Q: What chemical problem does this site on the Bacteroidota 4-hydroxybenzoyl-CoA thioesterase pose for a 69-residue minibinder?

The target is: MQKRKQYSSDMQLVNRCTIKVRFNEVDSLKIVWHGEYVKYMEDGRESFGLDYPGLGYLDIYNSGFTAPVVDIHISYKYPLIYGDTAIIETKYIYTPAAKIIFEFRIYRESDNLLVAEGSSIQVFLDTQGELMLVNPDFYLNWQKKWLEKE

The starting binder is: GIRIYLHLFVDDDGVLKLRATIDDGDRVDELIVNLNKPFGDDSITFDADIDPVNLEKLKKAAKGYYDLR

This is the structural model for those sequences.
Amino acid sequence: MQKRKQYSSDMQLVNRCTIKVRFNEVDSLKIVWHGEYVKYMEDGRESFGLDYPGLGYLDIYNSGFTAPVVDIHISYKYPLIYGDTAIIETKYIYTPAAKIIFEFRIYRESDNLLVAEGSSIQVFLDTQGELMLVNPDFYLNWQKKWLEKE
Amino acid sequence: GIRIYLHLFVDDDGVLKLRATIDDGDRVDELIVNLNKPFGDDSITFDADIDPVNLEKLKKAAKGYYDLR
Repeated sequence: MQKRKQYSSDMQLVNRCTIKVRFNEVDSLKIVWHGEYVKYMEDGRESFGLDYPGLGYLDIYNSGFTAPVVDIHISYKYPLIYGDTAIIETKYIYTPAAKIIFEFRIYRESDNLLVAEGSSIQVFLDTQGELMLVNPDFYLNWQKKWLEKE
Repeated sequence: GIRIYLHLFVDDDGVLKLRATIDDGDRVDELIVNLNKPFGDDSITFDADIDPVNLEKLKKAAKGYYDLR
């Protein structure tokens, strides 16, 4: 009987959470404002941080840094409407650079239709607001804790 | 499908800005937001020939970023 190896999908950490579309998130055509997906991606990052502690806003801040989002991509495939529930899949993408890269897939829960996908990139600023060109120690420790599995 | 891109940059004068770009399949439009000002007419720049529908979508996306930063 062959032992089943635990699959380690090369530096892959994934979270899934759900949100319900609220009335104030839709436009006059009853579809979700394109800008609301930026907030859905933030919800995904927050939920991700609950599954993989040590990389949340407070963790970064208490380590002496901020991590602003400097790049966002969103590809819209189908509109969400009021009453929909969306599944936000947030995937951490490893890089040796001093960046936090996430990829997102957003599904309509009722039928698992892929409605949007995207990505975000954060960088680190120190207490003086200067860009970090090397990985902060707390981030290297977080990466070691969650990514060193076989 | 519609694609929206938000890119943070520093212009030639050292001002922090956001470039918001939309590709609606037929055309590409963009607007620029000066992040050192309150979000509004004084902080937003775009070409006069921008598609009005794309302009509104870009304003919404840029506002979403602006509120999170």

A: The site combines a strand with neighbouring helical and loop surfaces. A binder must displace water there, covering greasy side chains while giving polar groups new hydrogen-bond partners. Every structure and binding outcome here is computed, not measured.

Q: Binder Ile2, in the first strand, rests against target His34 and Tyr76. What is the expected effect of I2F?

A: It is expected to enhance binding greatly, and it joins the parent sequence, the best so far and the baseline for the next mutant. Phenylalanine keeps those partners and the backbone hydrogen bond to Tyr76. Its ring may suit these aromatic neighbours in this background, but the contacts alone don't explain the gain.

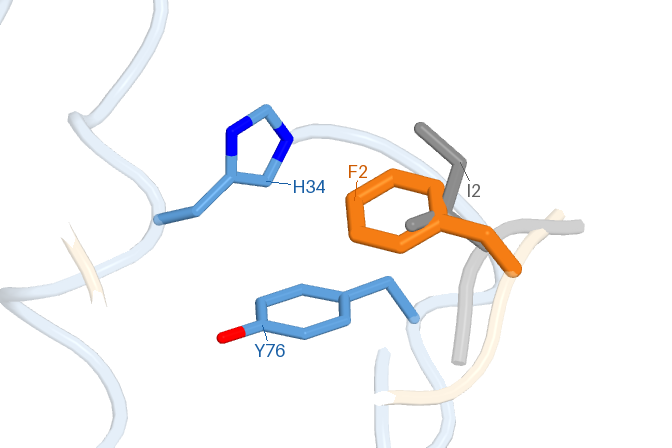
I2F beside target His34 and Tyr76, with the old side chain gray, the new one orange and target residues blue. Throughout, dashed lines are the polar contacts of just the one model drawn; the text follows the consensus of the predictions, so the two can differ.

Q: Binder Leu6 meets target Ile72 through packing and a backbone hydrogen bond. True or false: L6V weakens binding.

A: True, predicted binding is far weaker, so leucine stays. The backbone bond survives, and binder His7 gains a hydrogen bond to target Val70's backbone, but the packing on Ile72 disappears. Valine is probably too short.

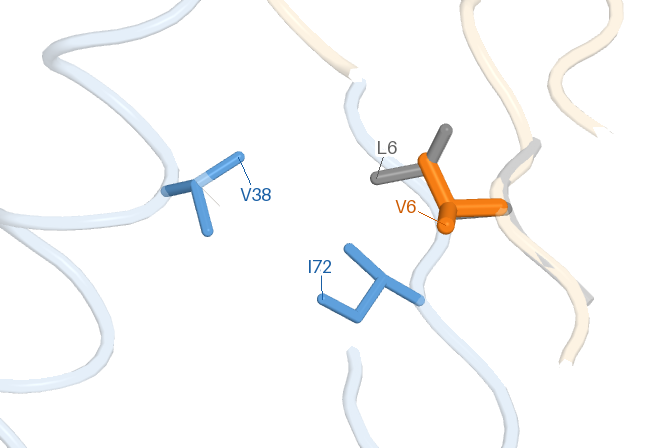
L6V beside target Val38 and Ile72.

Q: Binder Arg3 lies against target Ser75. Would R3S count as affinity-maturing?

A: Yes, predicted affinity rises sharply, and the change is kept. Serine only grazes target His73, Ile74 and Ser75, so the benefit may come from shedding a long, flexible, positively charged side chain.

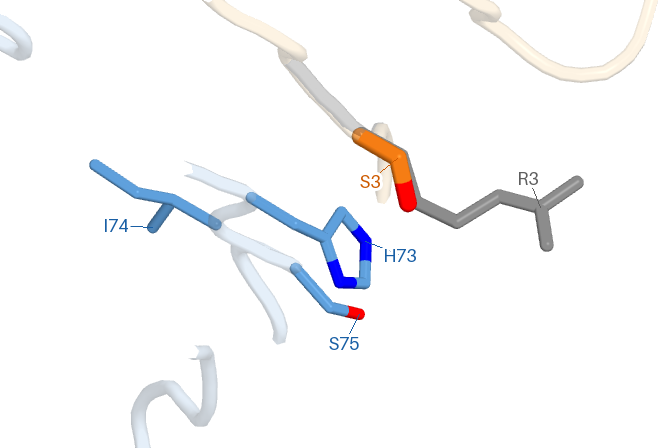
R3S with target His73, Ile74 and Ser75.

Q: Lys60, in the binder's helix, leans on target Trp33. Could K60S cost some grip?

A: No, the modelled grip tightens, and K60S is carried forward. Serine hydrogen-bonds to the backbone of target His34 and Gly35. Satisfying those polar groups plausibly outweighs the lost packing, including that of binder His7 on target Asp71.

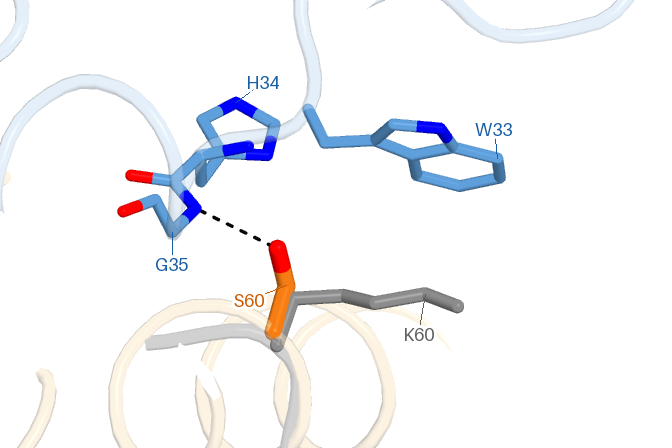
K60S near target Trp33, His34 and Gly35.

Q: Gly64, in the same helix, hardly reaches target Gly35, Val38 and Lys39. What should G64A do to binding?

A: Essentially no effect is expected, so glycine remains. The added methyl group settles against those residues, but the extra contact apparently brings no net benefit.

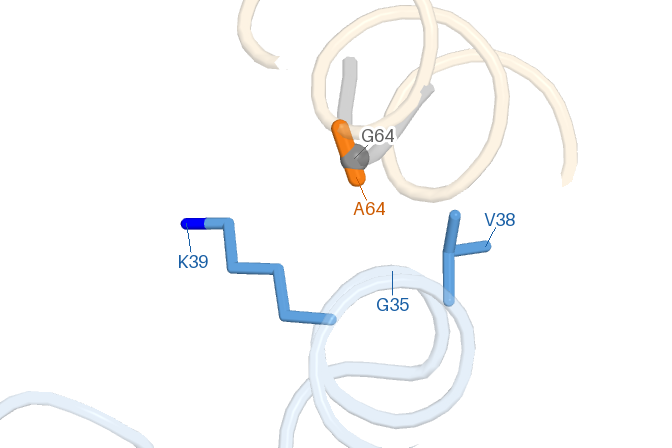
G64A facing target Gly35, Val38 and Lys39.

Q: On the binder's first strand, Tyr5 packs against target His73. True or false: Y5S makes a weaker binder.

A: False; predicted binding barely shifts, and the parent sequence stands. Serine hydrogen-bonds to His73, while binder Ser3 loses the bond it makes to that histidine in the parent sequence. The exchanges may cancel.

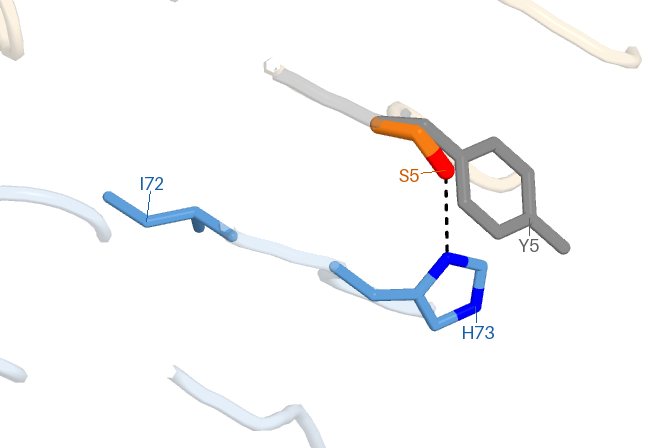
Y5S with target Ile72 and His73.

Q: Binder Phe2 touches target His34 and Tyr76. Would going back with F2I mature affinity?

A: No, computed affinity stays flat, and Phe2 is retained. Isoleucine keeps the packing and backbone bond with Tyr76 but leaves His34. Meanwhile, binder Ile4 picks up His34, and binder Glu56 meets target Trp33. These contacts may compensate, and phenylalanine's earlier advantage seems to depend on the surrounding sequence.

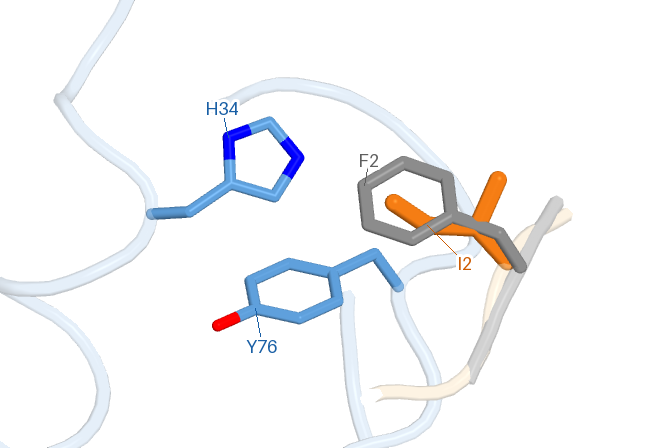
F2I beside target His34 and Tyr76.

Q: His7, on the binder's strand, hydrogen-bonds to target Asp71. Could H7S loosen the grip?

A: No, the predicted grip stays much as before, and the change is set aside. Serine also bonds to Asp71, suggesting that a small hydroxyl is partner enough for this acidic residue.

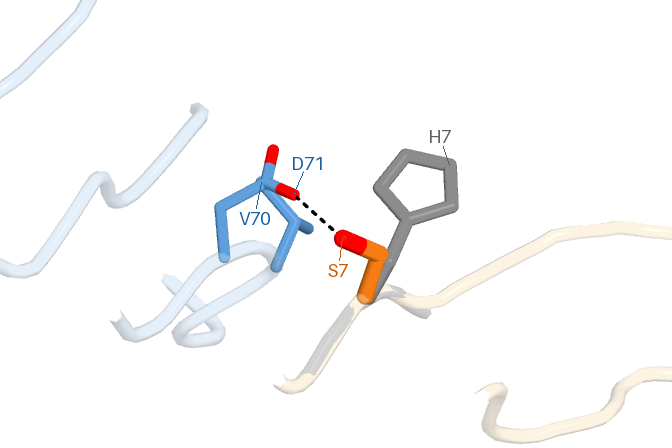
H7S near target Val70 and Asp71.

Q: Binder Ser3 hydrogen-bonds to target His73. What is expected of S3D?

A: Binding is expected to stay level, so serine remains. Aspartate hydrogen-bonds to target His73 and Ser75 and rests against the latter. This fits the idea that arginine's length or positive charge is the drawback here.

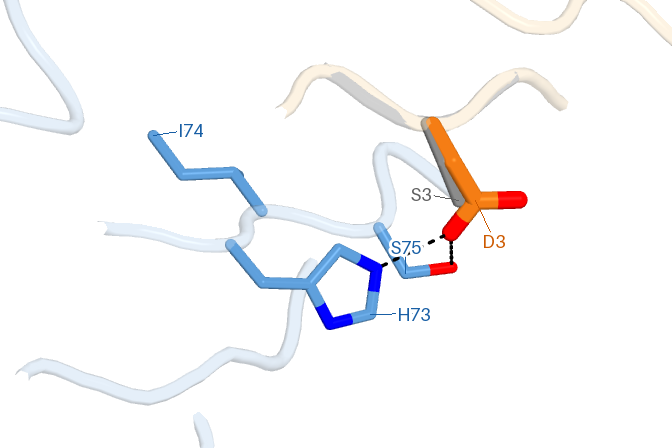
S3D with target His73, Ile74 and Ser75.

Q: True or false: F2L, replacing the binder ring that meets target His34 and Tyr76, weakens binding.

A: False; modelled binding hardly moves, and Phe2 stays. Like isoleucine, leucine holds Tyr76 and gives up His34, while binder Ile4 and Glu56 reach target His34 and Trp33, respectively. An aliphatic side chain appears sufficient in this background.

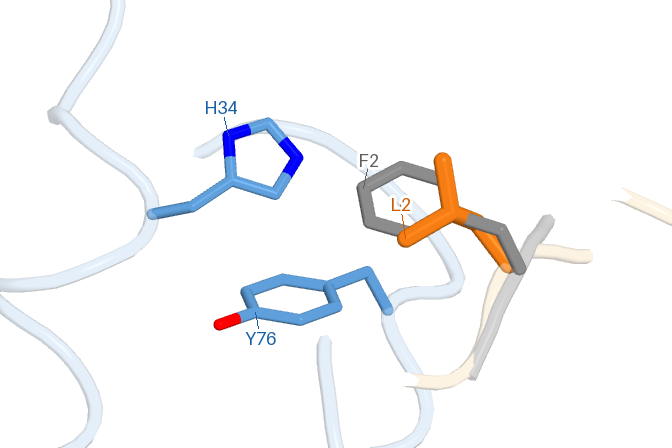
F2L beside target His34 and Tyr76.

Q: Thr21, on the binder's second strand, has no lasting contact with the target. Is T21V affinity-maturing?

A: No, predicted affinity is about the same, and the change is dropped. Valine makes no steady contact either, which is probably why swapping a hydroxyl for a methyl matters so little.

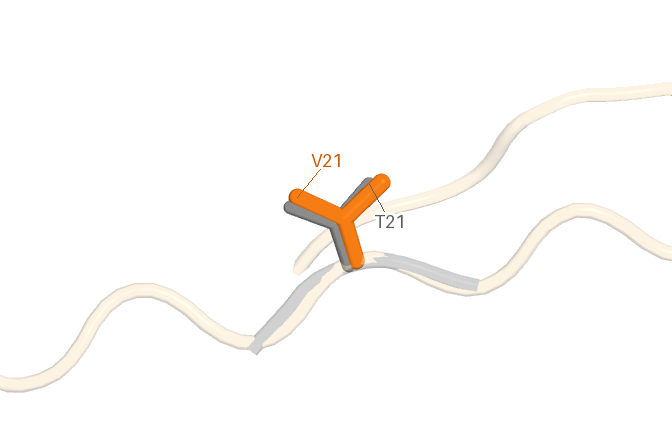
T21V, with no target residue close enough to draw.

Q: Binder Leu8 packs against target Val70 and pairs with its backbone. Could L8K cost the binder some grip?

A: No, the computed grip holds steady, leaving the parent sequence as it is. Lysine preserves both interactions, though binder Leu68 slips off target Lys39. Lysine's hydrocarbon stem may stand in for leucine.

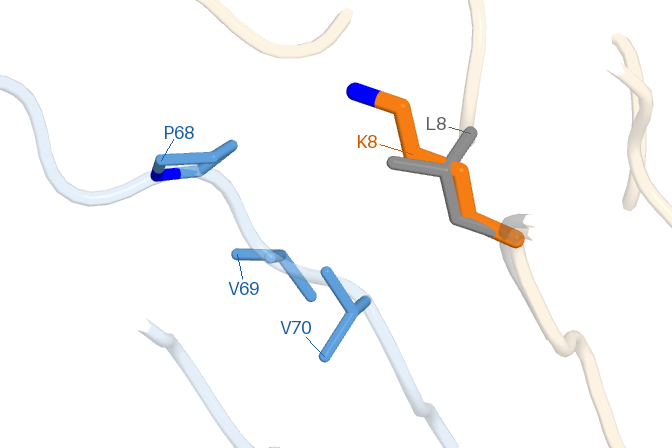
L8K near target Pro68, Val69 and Val70.

Q: Back at binder Leu6, which sits against target Ile72, what is the expected effect of L6D?

A: It is expected to diminish binding severely and is rejected. The prediction gives no reliable bound arrangement, so there are no new contacts to describe. A likely cause is the cost of stripping water from a carboxylate beside a hydrophobic surface.

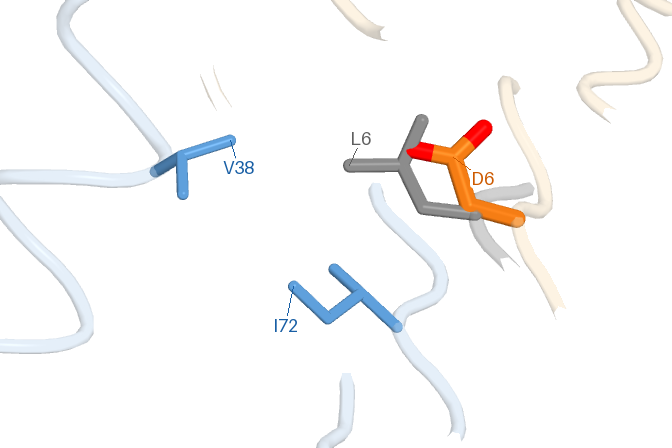
L6D with target Val38 and Ile72.

Q: True or false: L6Y, putting a ring where that leucine meets target Ile72, weakens binding.

A: True, this mutant is predicted to bind far more weakly, so Leu6 remains. Tyrosine keeps the backbone bond and touches target Val38 as well as Ile72, but binder Tyr65 loses its packing on target Val69. The ring may crowd a space that leucine fits.

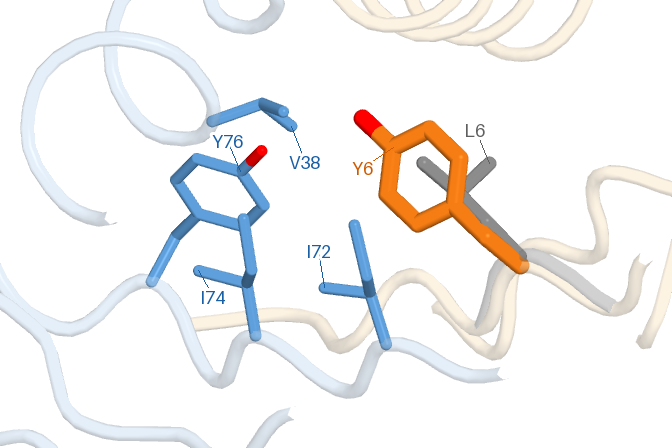
L6Y among target Val38, Ile72, Ile74 and Tyr76.

Q: Would L8F, enlarging the binder residue that lies on target Val70, mature affinity?

A: No, modelled affinity stays flat, and Leu8 is kept. Phenylalanine makes the same packing and backbone bond with Val70. As with lysine, those shared interactions seem to matter more than side-chain identity.

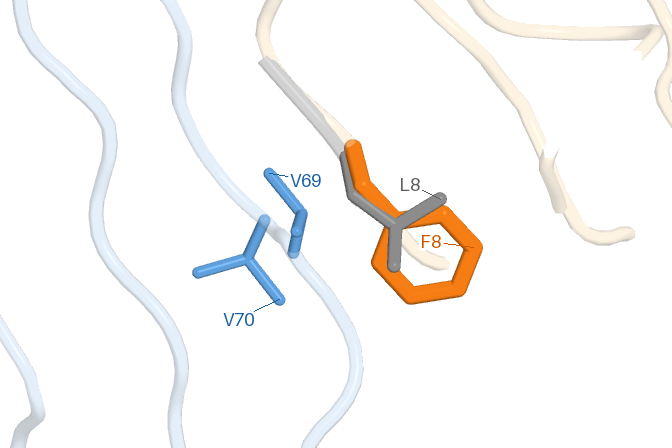
L8F beside target Val69 and Val70.

Q: Binder Ser60 bonds to the backbone of target His34 and Gly35. Could S60Q loosen the hold?

A: No, the predicted hold is much the same, and serine stays. Glutamine bonds to His34's backbone, makes a backbone-to-backbone bond with Gly35, and lies against target Trp33 and His34. Hydrogen bonding to this stretch may be what both residues offer over lysine.

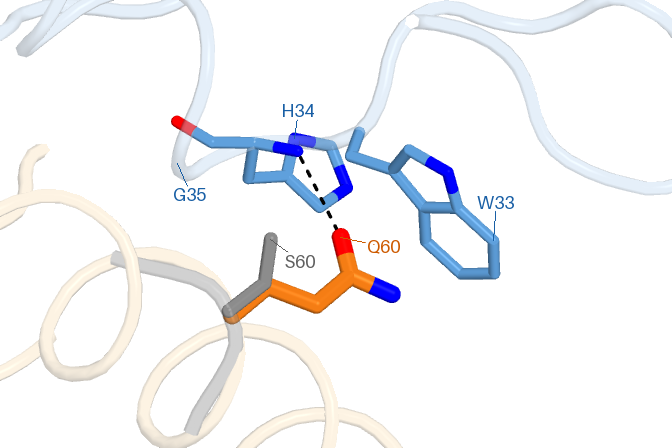
S60Q near target Trp33, His34 and Gly35.

Q: Lys57, in the binder's helix, rests on target His34. What should K57R do?

A: No appreciable effect on binding is expected, so lysine is retained. Arginine only brushes His34, which suggests that this contact contributes little.

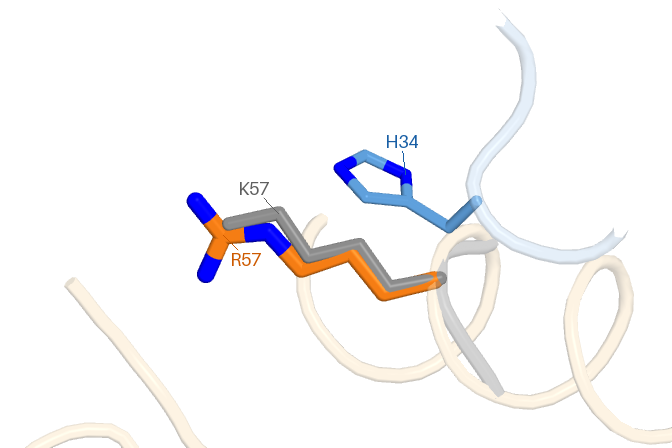
K57R beside target His34.

Q: Which sequence comes out best overall?

A: The one carrying I2F+R3S+K60S, which has a confidently modelled interface and is predicted to bind far better than the start.

Its sequence is: GFSIYLHLFVDDDGVLKLRATIDDGDRVDELIVNLNKPFGDDSITFDADIDPVNLEKLKSAAKGYYDLR

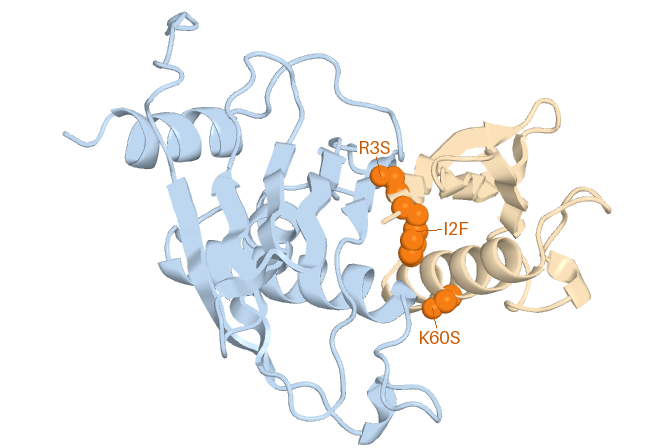
The final complex, with the target pale blue, the binder pale orange and the side chains changed by I2F+R3S+K60S as orange spheres.

Q: What does this target want from a binder?

A: The predictions favor a paired strand, with the backbones of binder residues 2, 4, 6 and 8 bonded to target Tyr76, Ile74, Ile72 and Val70. Position 6 is the most demanding of those varied and calls for leucine's medium-sized hydrophobic shape. Position 2 suits phenylalanine, though isoleucine and leucine match it once Ser3 and Ser60 are present. Position 3 prefers a short polar residue, positions 5 and 7 each tolerate serine, and position 8 accepts leucine, lysine or phenylalanine.

On the binder's helix, they favor a neutral hydrogen-bonding residue at position 60. Binder Tyr65 covers target Val69 and Ile72, binder Asp67 forms a salt bridge with target Lys39, and binder Leu68 meets target Val38, Lys39 and Glu42, though no mutant tests alternatives at those positions.

The predictions argue against arginine at position 3, lysine at 60, and a shorter, charged or bulky aromatic residue at 6.